# Designing a minibinder for YbeY

The target is YbeY, a bacterial endoribonuclease involved in ribosomal RNA maturation. Its site spans several strands, a neighboring helix and surrounding loops.

Target sequence: MAVEIRDQQRLVKTDMKRLRKDTEYLLRLLGIHNTEVSILLTNDKKIKDLNRMYRHKNTTTDVLSFPMDKPSDHTEHGEQTLLGDIVINVHMAKRLGSERGWDGHAIMRQLLIHGLLHLAGYDHEKNSYQRRKMYAKENQLLNALSQLD

Starting binder, 93 residues: MTKEEIIKFLLEDFAELHKIAKKVVEENKDTDLLDDEDSPVHKFVRFVGIVEITADQLGITPDGEADPNWTPAQIRNAKKIIRKAKKALKELQ

Predicted complex (target, then binder):
Amino acid sequence: MAVEIRDQQRLVKTDMKRLRKDTEYLLRLLGIHNTEVSILLTNDKKIKDLNRMYRHKNTTTDVLSFPMDKPSDHTEHGEQTLLGDIVINVHMAKRLGSERGWDGHAIMRQLLIHGLLHLAGYDHEKNSYQRRKMYAKENQLLNALSQLD
Amino acid sequence: MTKEEIIKFLLEDFAELHKIAKKVVEENKDTDLLDDEDSPVHKFVRFVGIVEITADQLGITPDGEADPNWTPAQIRNAKKIIRKAKKALKELQ
Repeated sequence: MAVEIRDQQRLVKTDMKRLRKDTEYLLRLLGIHNTEVSILLTNDKKIKDLNRMYRHKNTTTDVLSFPMDKPSDHTEHGEQTLLGDIVINVHMAKRLGSERGWDGHAIMRQLLIHGLLHLAGYDHEKNSYQRRKMYAKENQLLNALSQLD
Repeated sequence: MTKEEIIKFLLEDFAELHKIAKKVVEENKDTDLLDDEDSPVHKFVRFVGIVEITADQLGITPDGEADPNWTPAQIRNAKKIIRKAKKALKELQ
């Protein structure tokens, strides 16, 4: 498994090593193997531009996901699939942590799980059943990550 | 495809892809095609987004500078992404 992380903002200090370990662990828990995931850490301006252009929403947001290959896809000759991109607004994560009195690490884990589940094919906006299924999985994964500390 | 060819695509050819995607979104804002994950419209717009994110991931700046230390995986993935974006455009037309 390979996790490519780029931090393109300088406002918030991030723990890239922790983020990589969490992502690798989550992929294992989801049973997703032989895949690559791209994570882009960015700011309000960049993610708002992406949200406006590719999601037709003129608002900032906390996380966006761009699926590429499905987890069930196969490649010839043992090449890894590319699951897709997760774009995380670290600026908003910092604000949410301050507003809620939470550790910024916990907020980052929530956003990571949410984005990764979308890449894995979960869709909380399709219907109430899918929303409940995704919410339950998010809580399960967040609890599992909290035990690694 | 060389590193220089990837940079050229992500800076120059992307500008045209972005312009086309912007037009496609505007033309389909009142349809279900932008939300249908299997439609050529949705696929094209999504892959153009992935191309934009790829340029950011590779550290490509507007003046054509880039991260000097791309990994073999980054090069391989950029090639795959460019190919899929070109295919998505072709299927849209």

All structures and binding outcomes here are computed, and none has been measured. Each candidate makes one edit to the parent sequence, meaning the best binder so far.

## Binder helices 2 and 3

Problem: Binder V48, in helix 2, rests against target Y54. If we introduce V48D, should we expect the binder to improve?

Solution: No, expect a large decline. The candidate has no reliable placement on the target, probably because burying a charge against an aromatic ring is costly.

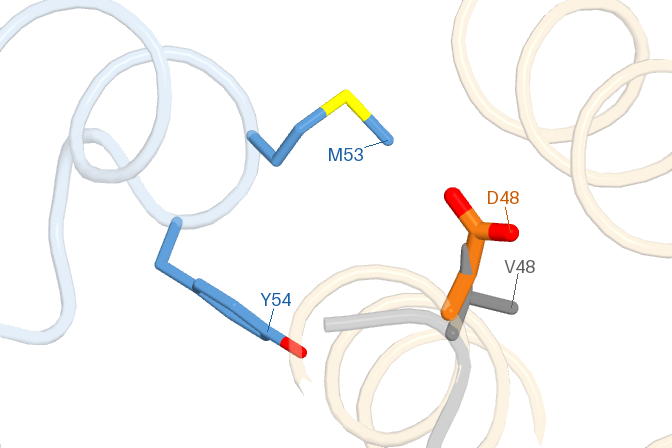
V48D beside target M53 and Y54, with the old side chain gray, the new one orange and target residues blue. Throughout, dashed lines are the polar contacts of just the one model drawn; the description keeps to bonds found in a majority of the models.

Problem: Binder N77, in helix 3, hydrogen-bonds to target E36 and touches target L82. Is N77E predicted to hold the target more firmly than the parent sequence does?

Solution: No, far less firmly, and no convincing complex emerges. A longer, acidic side chain likely suits the space beside target E36 poorly.

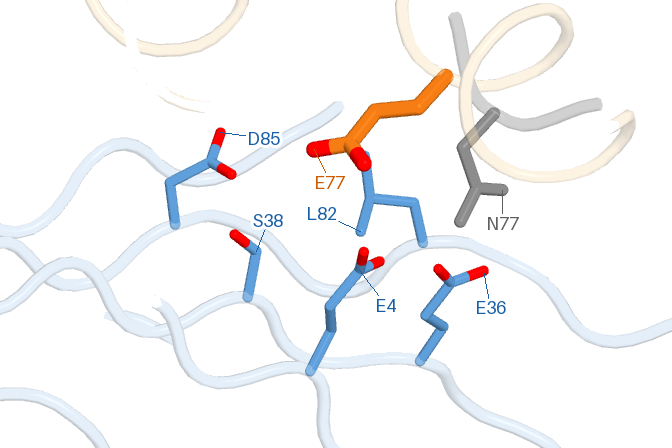
N77E among target E4, E36, S38, L82 and D85.

Problem: Binder K80, in helix 3, forms a salt bridge with target D69. True or false: K80R would outperform the parent sequence in predicted binding.

Solution: True, and K80R is carried forward. The arginine lies against target E79 and L82, pairs with E79's charge and hydrogen-bonds to the backbone of target Q80. Its broad guanidinium group plausibly engages more of this loop than lysine can.

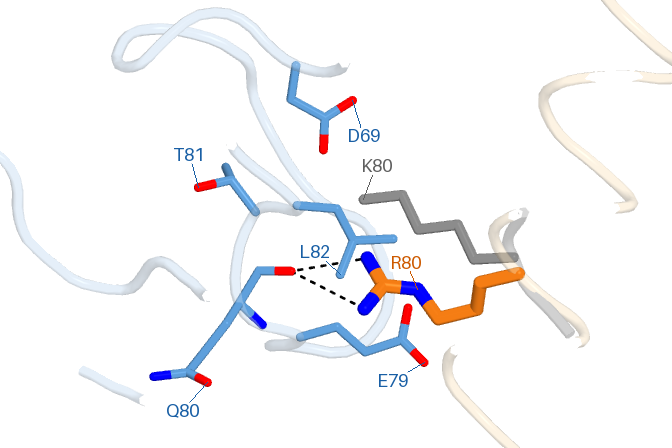
K80R with target D69, E79, Q80, T81 and L82.

Problem: Binder N77 still hydrogen-bonds to target E36 in the new parent sequence. Should we expect N77D to improve it?

Solution: No, expect a steep decline, with the binding mode left uncertain. Aspartate matches asparagine's size, so the likely trouble is replacing a hydrogen-bond donor with a negative charge facing glutamate.

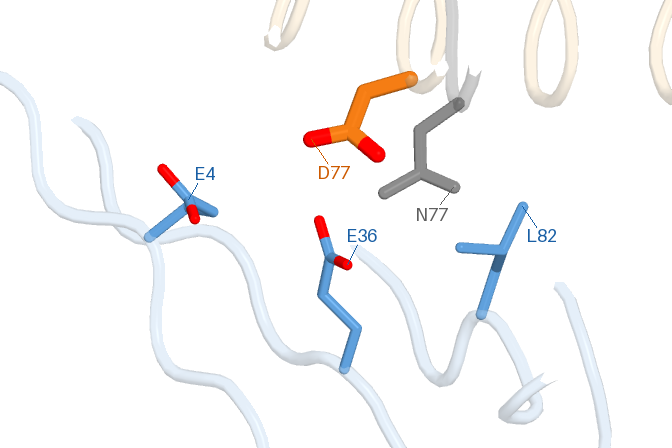
N77D laid onto the earlier design's pose, near target E4, E36 and L82.

## Binder helices 1 and 2

Problem: Binder A21, in helix 1, just grazes target M53. Would A21Y leave the target more firmly bound in the model?

Solution: No, much less firmly. The tyrosine contacts target M53 and Y54 and hydrogen-bonds to M53's backbone, while binder D56 gains a backbone hydrogen bond to target R6. However, binder K22 loses target M53. The bulky ring may disturb how helix 1 sits, despite its added contacts.

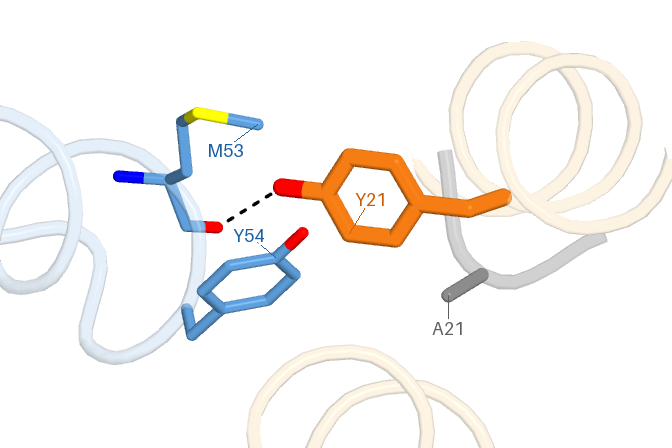
A21Y beside target M53 and Y54.

Problem: Binder V45, in helix 2, leans on target Y54. True or false: V45P is expected to bind better than the parent sequence.

Solution: False, it is expected to underperform badly, and no dependable complex appears. Proline lacks a backbone amide hydrogen and probably distorts the helix.

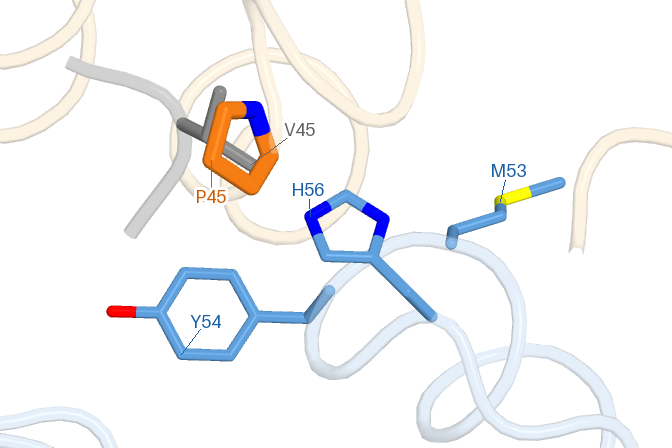
V45P near target M53, Y54 and H56.

Problem: Binder I53, in helix 2, nestles among target L40, L50, F66, D85 and V87. If we introduce I53L, should we expect improvement?

Solution: No, expect a large decline. The binder cannot be placed with confidence. Leucine is similarly hydrophobic but branches differently, which suggests that this pocket selects for shape.

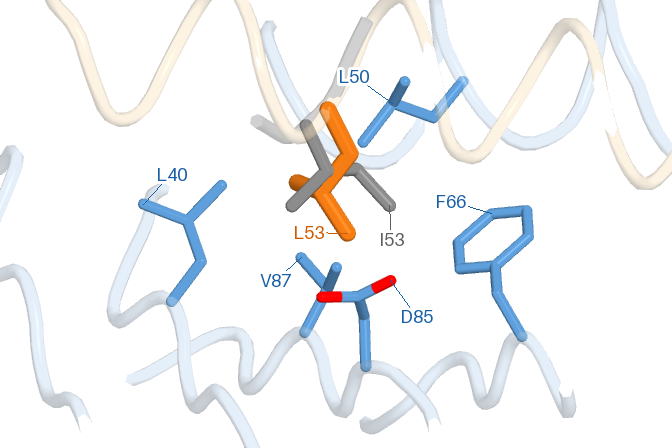
I53L among target L40, L50, F66, D85 and V87.

## The binder's loops and helix 2

Problem: Binder D67, in a loop, makes a salt bridge with target R6. Is the target predicted to be held more firmly with D67N?

Solution: No, about as firmly, so the parent sequence stays. The asparagine has no lasting target contact, but the backbone of binder D56 now hydrogen-bonds to target R6. Either this compensates or the salt bridge contributes little.

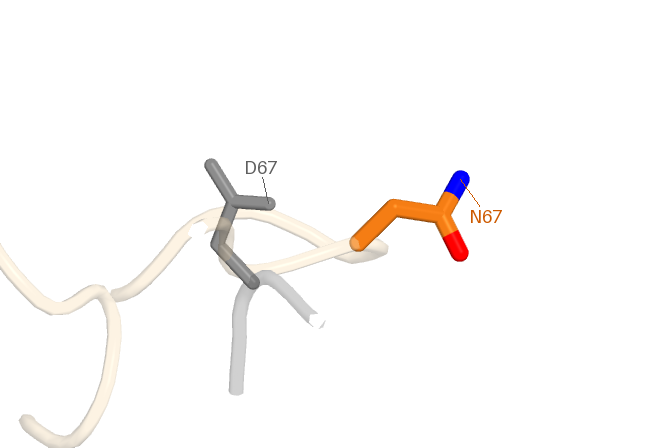
D67N, with the old binder laid onto the new pose and no target residue close enough to draw.

Problem: Binder D56, in helix 2, touches target Q8 and L40 and forms a salt bridge with target K46. True or false: D56Q would beat the parent sequence in computed binding.

Solution: False, it would underperform. Those contacts give way to a hydrogen bond from the glutamine's backbone to target Q8, and binder Q57 loses its bond to the backbone of target I39. The negative charge likely helps anchor this helix.

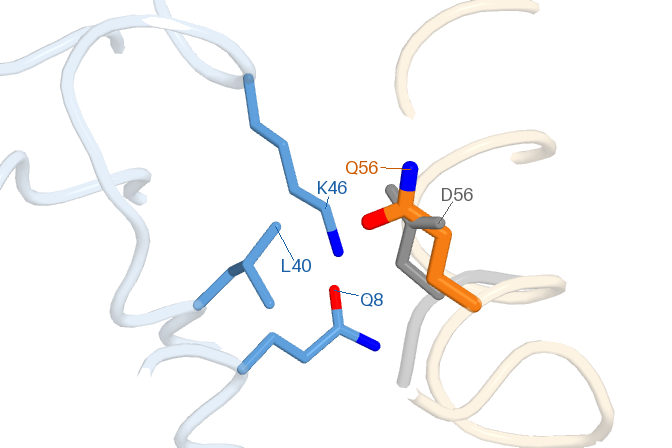
D56Q with target Q8, L40 and K46.

Problem: Binder I50, in helix 2, sits against target F66, M68 and D85. Should we expect a better binder from I50W?

Solution: No, expect a much worse one, with no trustworthy arrangement of the complex. Tryptophan is probably too large for this space.

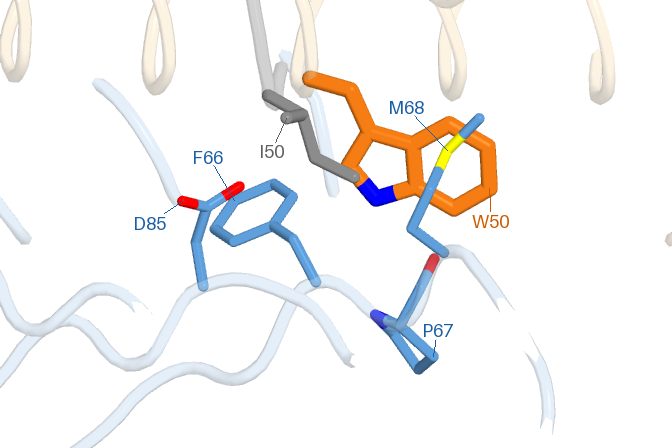
I50W near target F66, P67, M68 and D85.

Problem: Binder L34, in a loop, rests on target H56. Does L34K give a firmer predicted grip than the parent sequence?

Solution: No, the predicted grip is far weaker, and the binder's position is unresolved. A flexible, charged side chain likely substitutes poorly for leucine against the histidine ring.

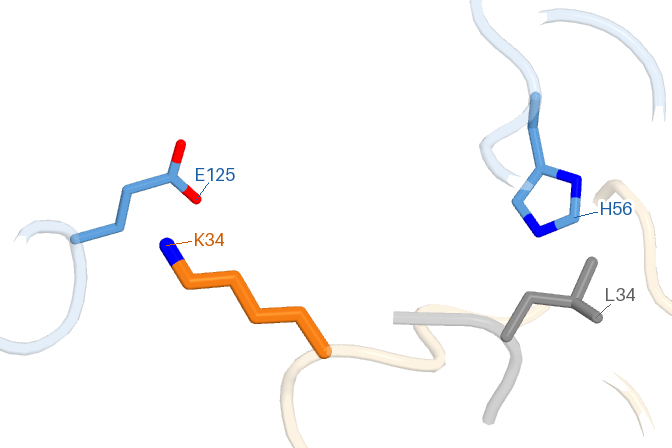
L34K laid onto the earlier design's pose, near target H56 and E125.

Problem: Binder E65, in a loop, makes no persistent contact with the target. True or false: E65K would outperform the parent sequence in modelled binding.

Solution: True, and E65K joins K80R in the parent sequence. The lysine also lacks a stable target contact. Elsewhere, binder R76 gains a salt bridge with target E36, binder R80 meets target M68, and binder D56's backbone bonds to target R6. Binder R46, I50 and E52 lose their packing against target F66, D85 and Y54, respectively. No direct contact explains the gain, though the charge reversal may shift how the binder sits.

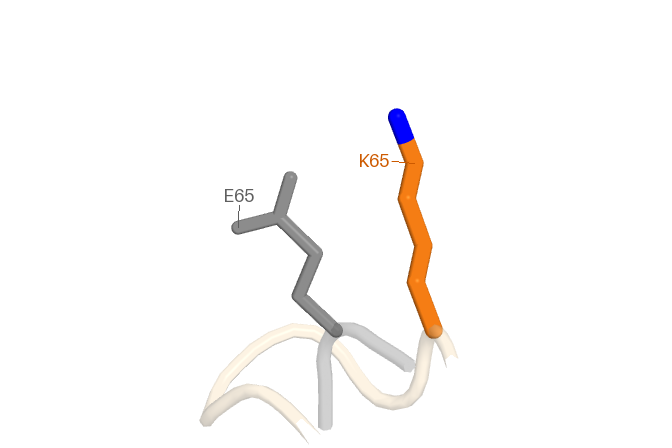
E65K, with no target residue close enough to draw.

## Binder helix 3, helix 1 and the first loop

Problem: Binder N77 retains its hydrogen bond to target E36. If we introduce N77H, should we expect improvement?

Solution: No, expect a sharp decline. Histidine keeps the bond and presses against target E36, and the packing lost with E65K returns. However, binder R76 loses its salt bridge to target E36, binder H18 leaves target M53, and binder D56 leaves target L40. Together with N77E and N77D, this suggests that the position needs a compact, neutral donor.

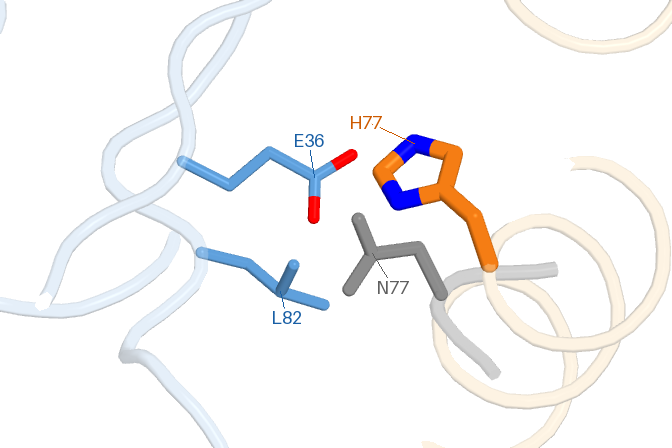
N77H beside target E36 and L82.

Problem: Binder F14, in helix 1, only brushes target Y54. Is F14L expected to hold the target more firmly?

Solution: No, less firmly. Leucine makes no consistent target contact. Binder E52 gains packing with target Y54, and binder D56 touches and hydrogen-bonds to target Q8, but binder V25 loses target H56. These shifts give no clear explanation; phenylalanine may support the binder's own fold.

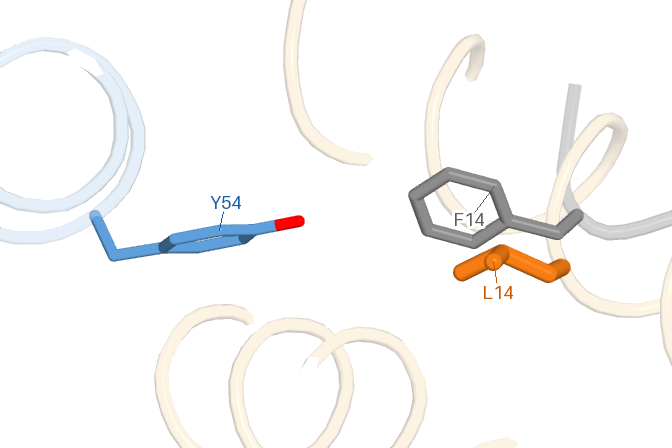
F14L near target Y54.

Problem: Binder K22, in helix 1, lies against target M53. True or false: K22E would surpass the parent sequence in predicted binding.

Solution: False, the two would roughly tie, and the edit is not kept. Glutamate also contacts target M53, suggesting that the side chain's carbon stem matters more than its charge.

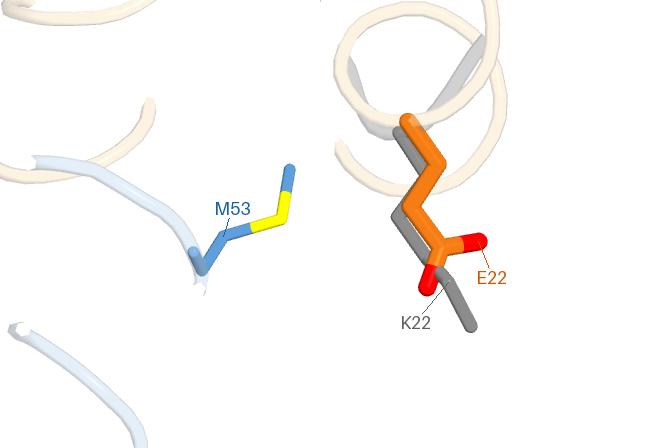
K22E beside target M53.

Problem: Binder L34 still contacts target H56 from its loop. Should we expect L34R to improve the binder?

Solution: No, expect a large decline, without a well-defined complex. As with lysine, a long, positive side chain seems a poor replacement for this hydrophobic contact.

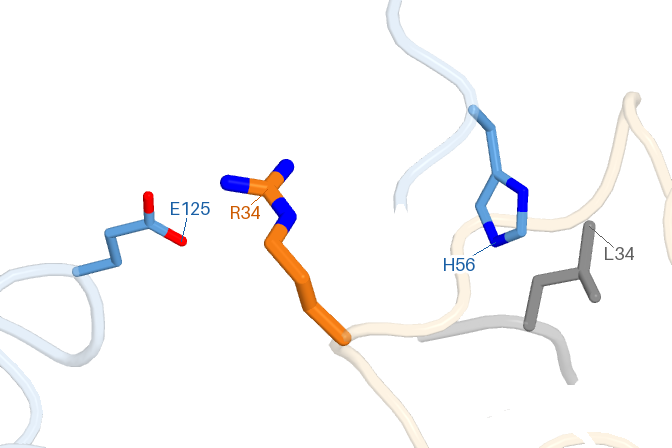
L34R laid onto the earlier design's pose, near target H56 and E125.

## The whole interface

The best design carries K80R and E65K. It is predicted to bind far better than the starting binder, and its interface is modelled with confidence.

Final sequence: MTKEEIIKFLLEDFAELHKIAKKVVEENKDTDLLDDEDSPVHKFVRFVGIVEITADQLGITPDGKADPNWTPAQIRNAKRIIRKAKKALKELQ

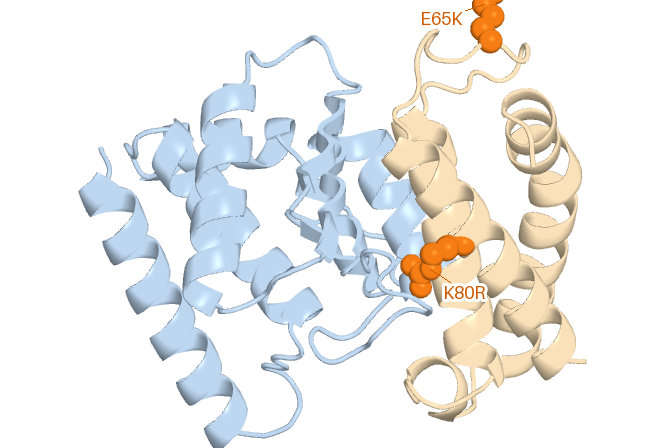
The final complex, with the target pale blue, the binder pale orange and the side chains changed by E65K and K80R as orange spheres.

The predictions favor closely fitted hydrophobic side chains on binder helix 2: valines at 45 and 48 against target Y54, and isoleucines at 50 and 53 around target F66. They also favor keeping binder L34 against target H56, and phenylalanine at binder position 14.

Among polar residues, they prefer binder D56 opposite target K46, binder N77 opposite target E36, and lysine at binder position 65. Arginine suits binder position 80, although its partners vary: in the final complex it touches target M68 and pairs with target D69. Binder positions 22 and 67 tolerate the edits tried.

The predictions argue against charges at binder positions 34 and 48, proline at 45, large rings at 21 and 50, altered branching at 53, and acids or histidine at 77.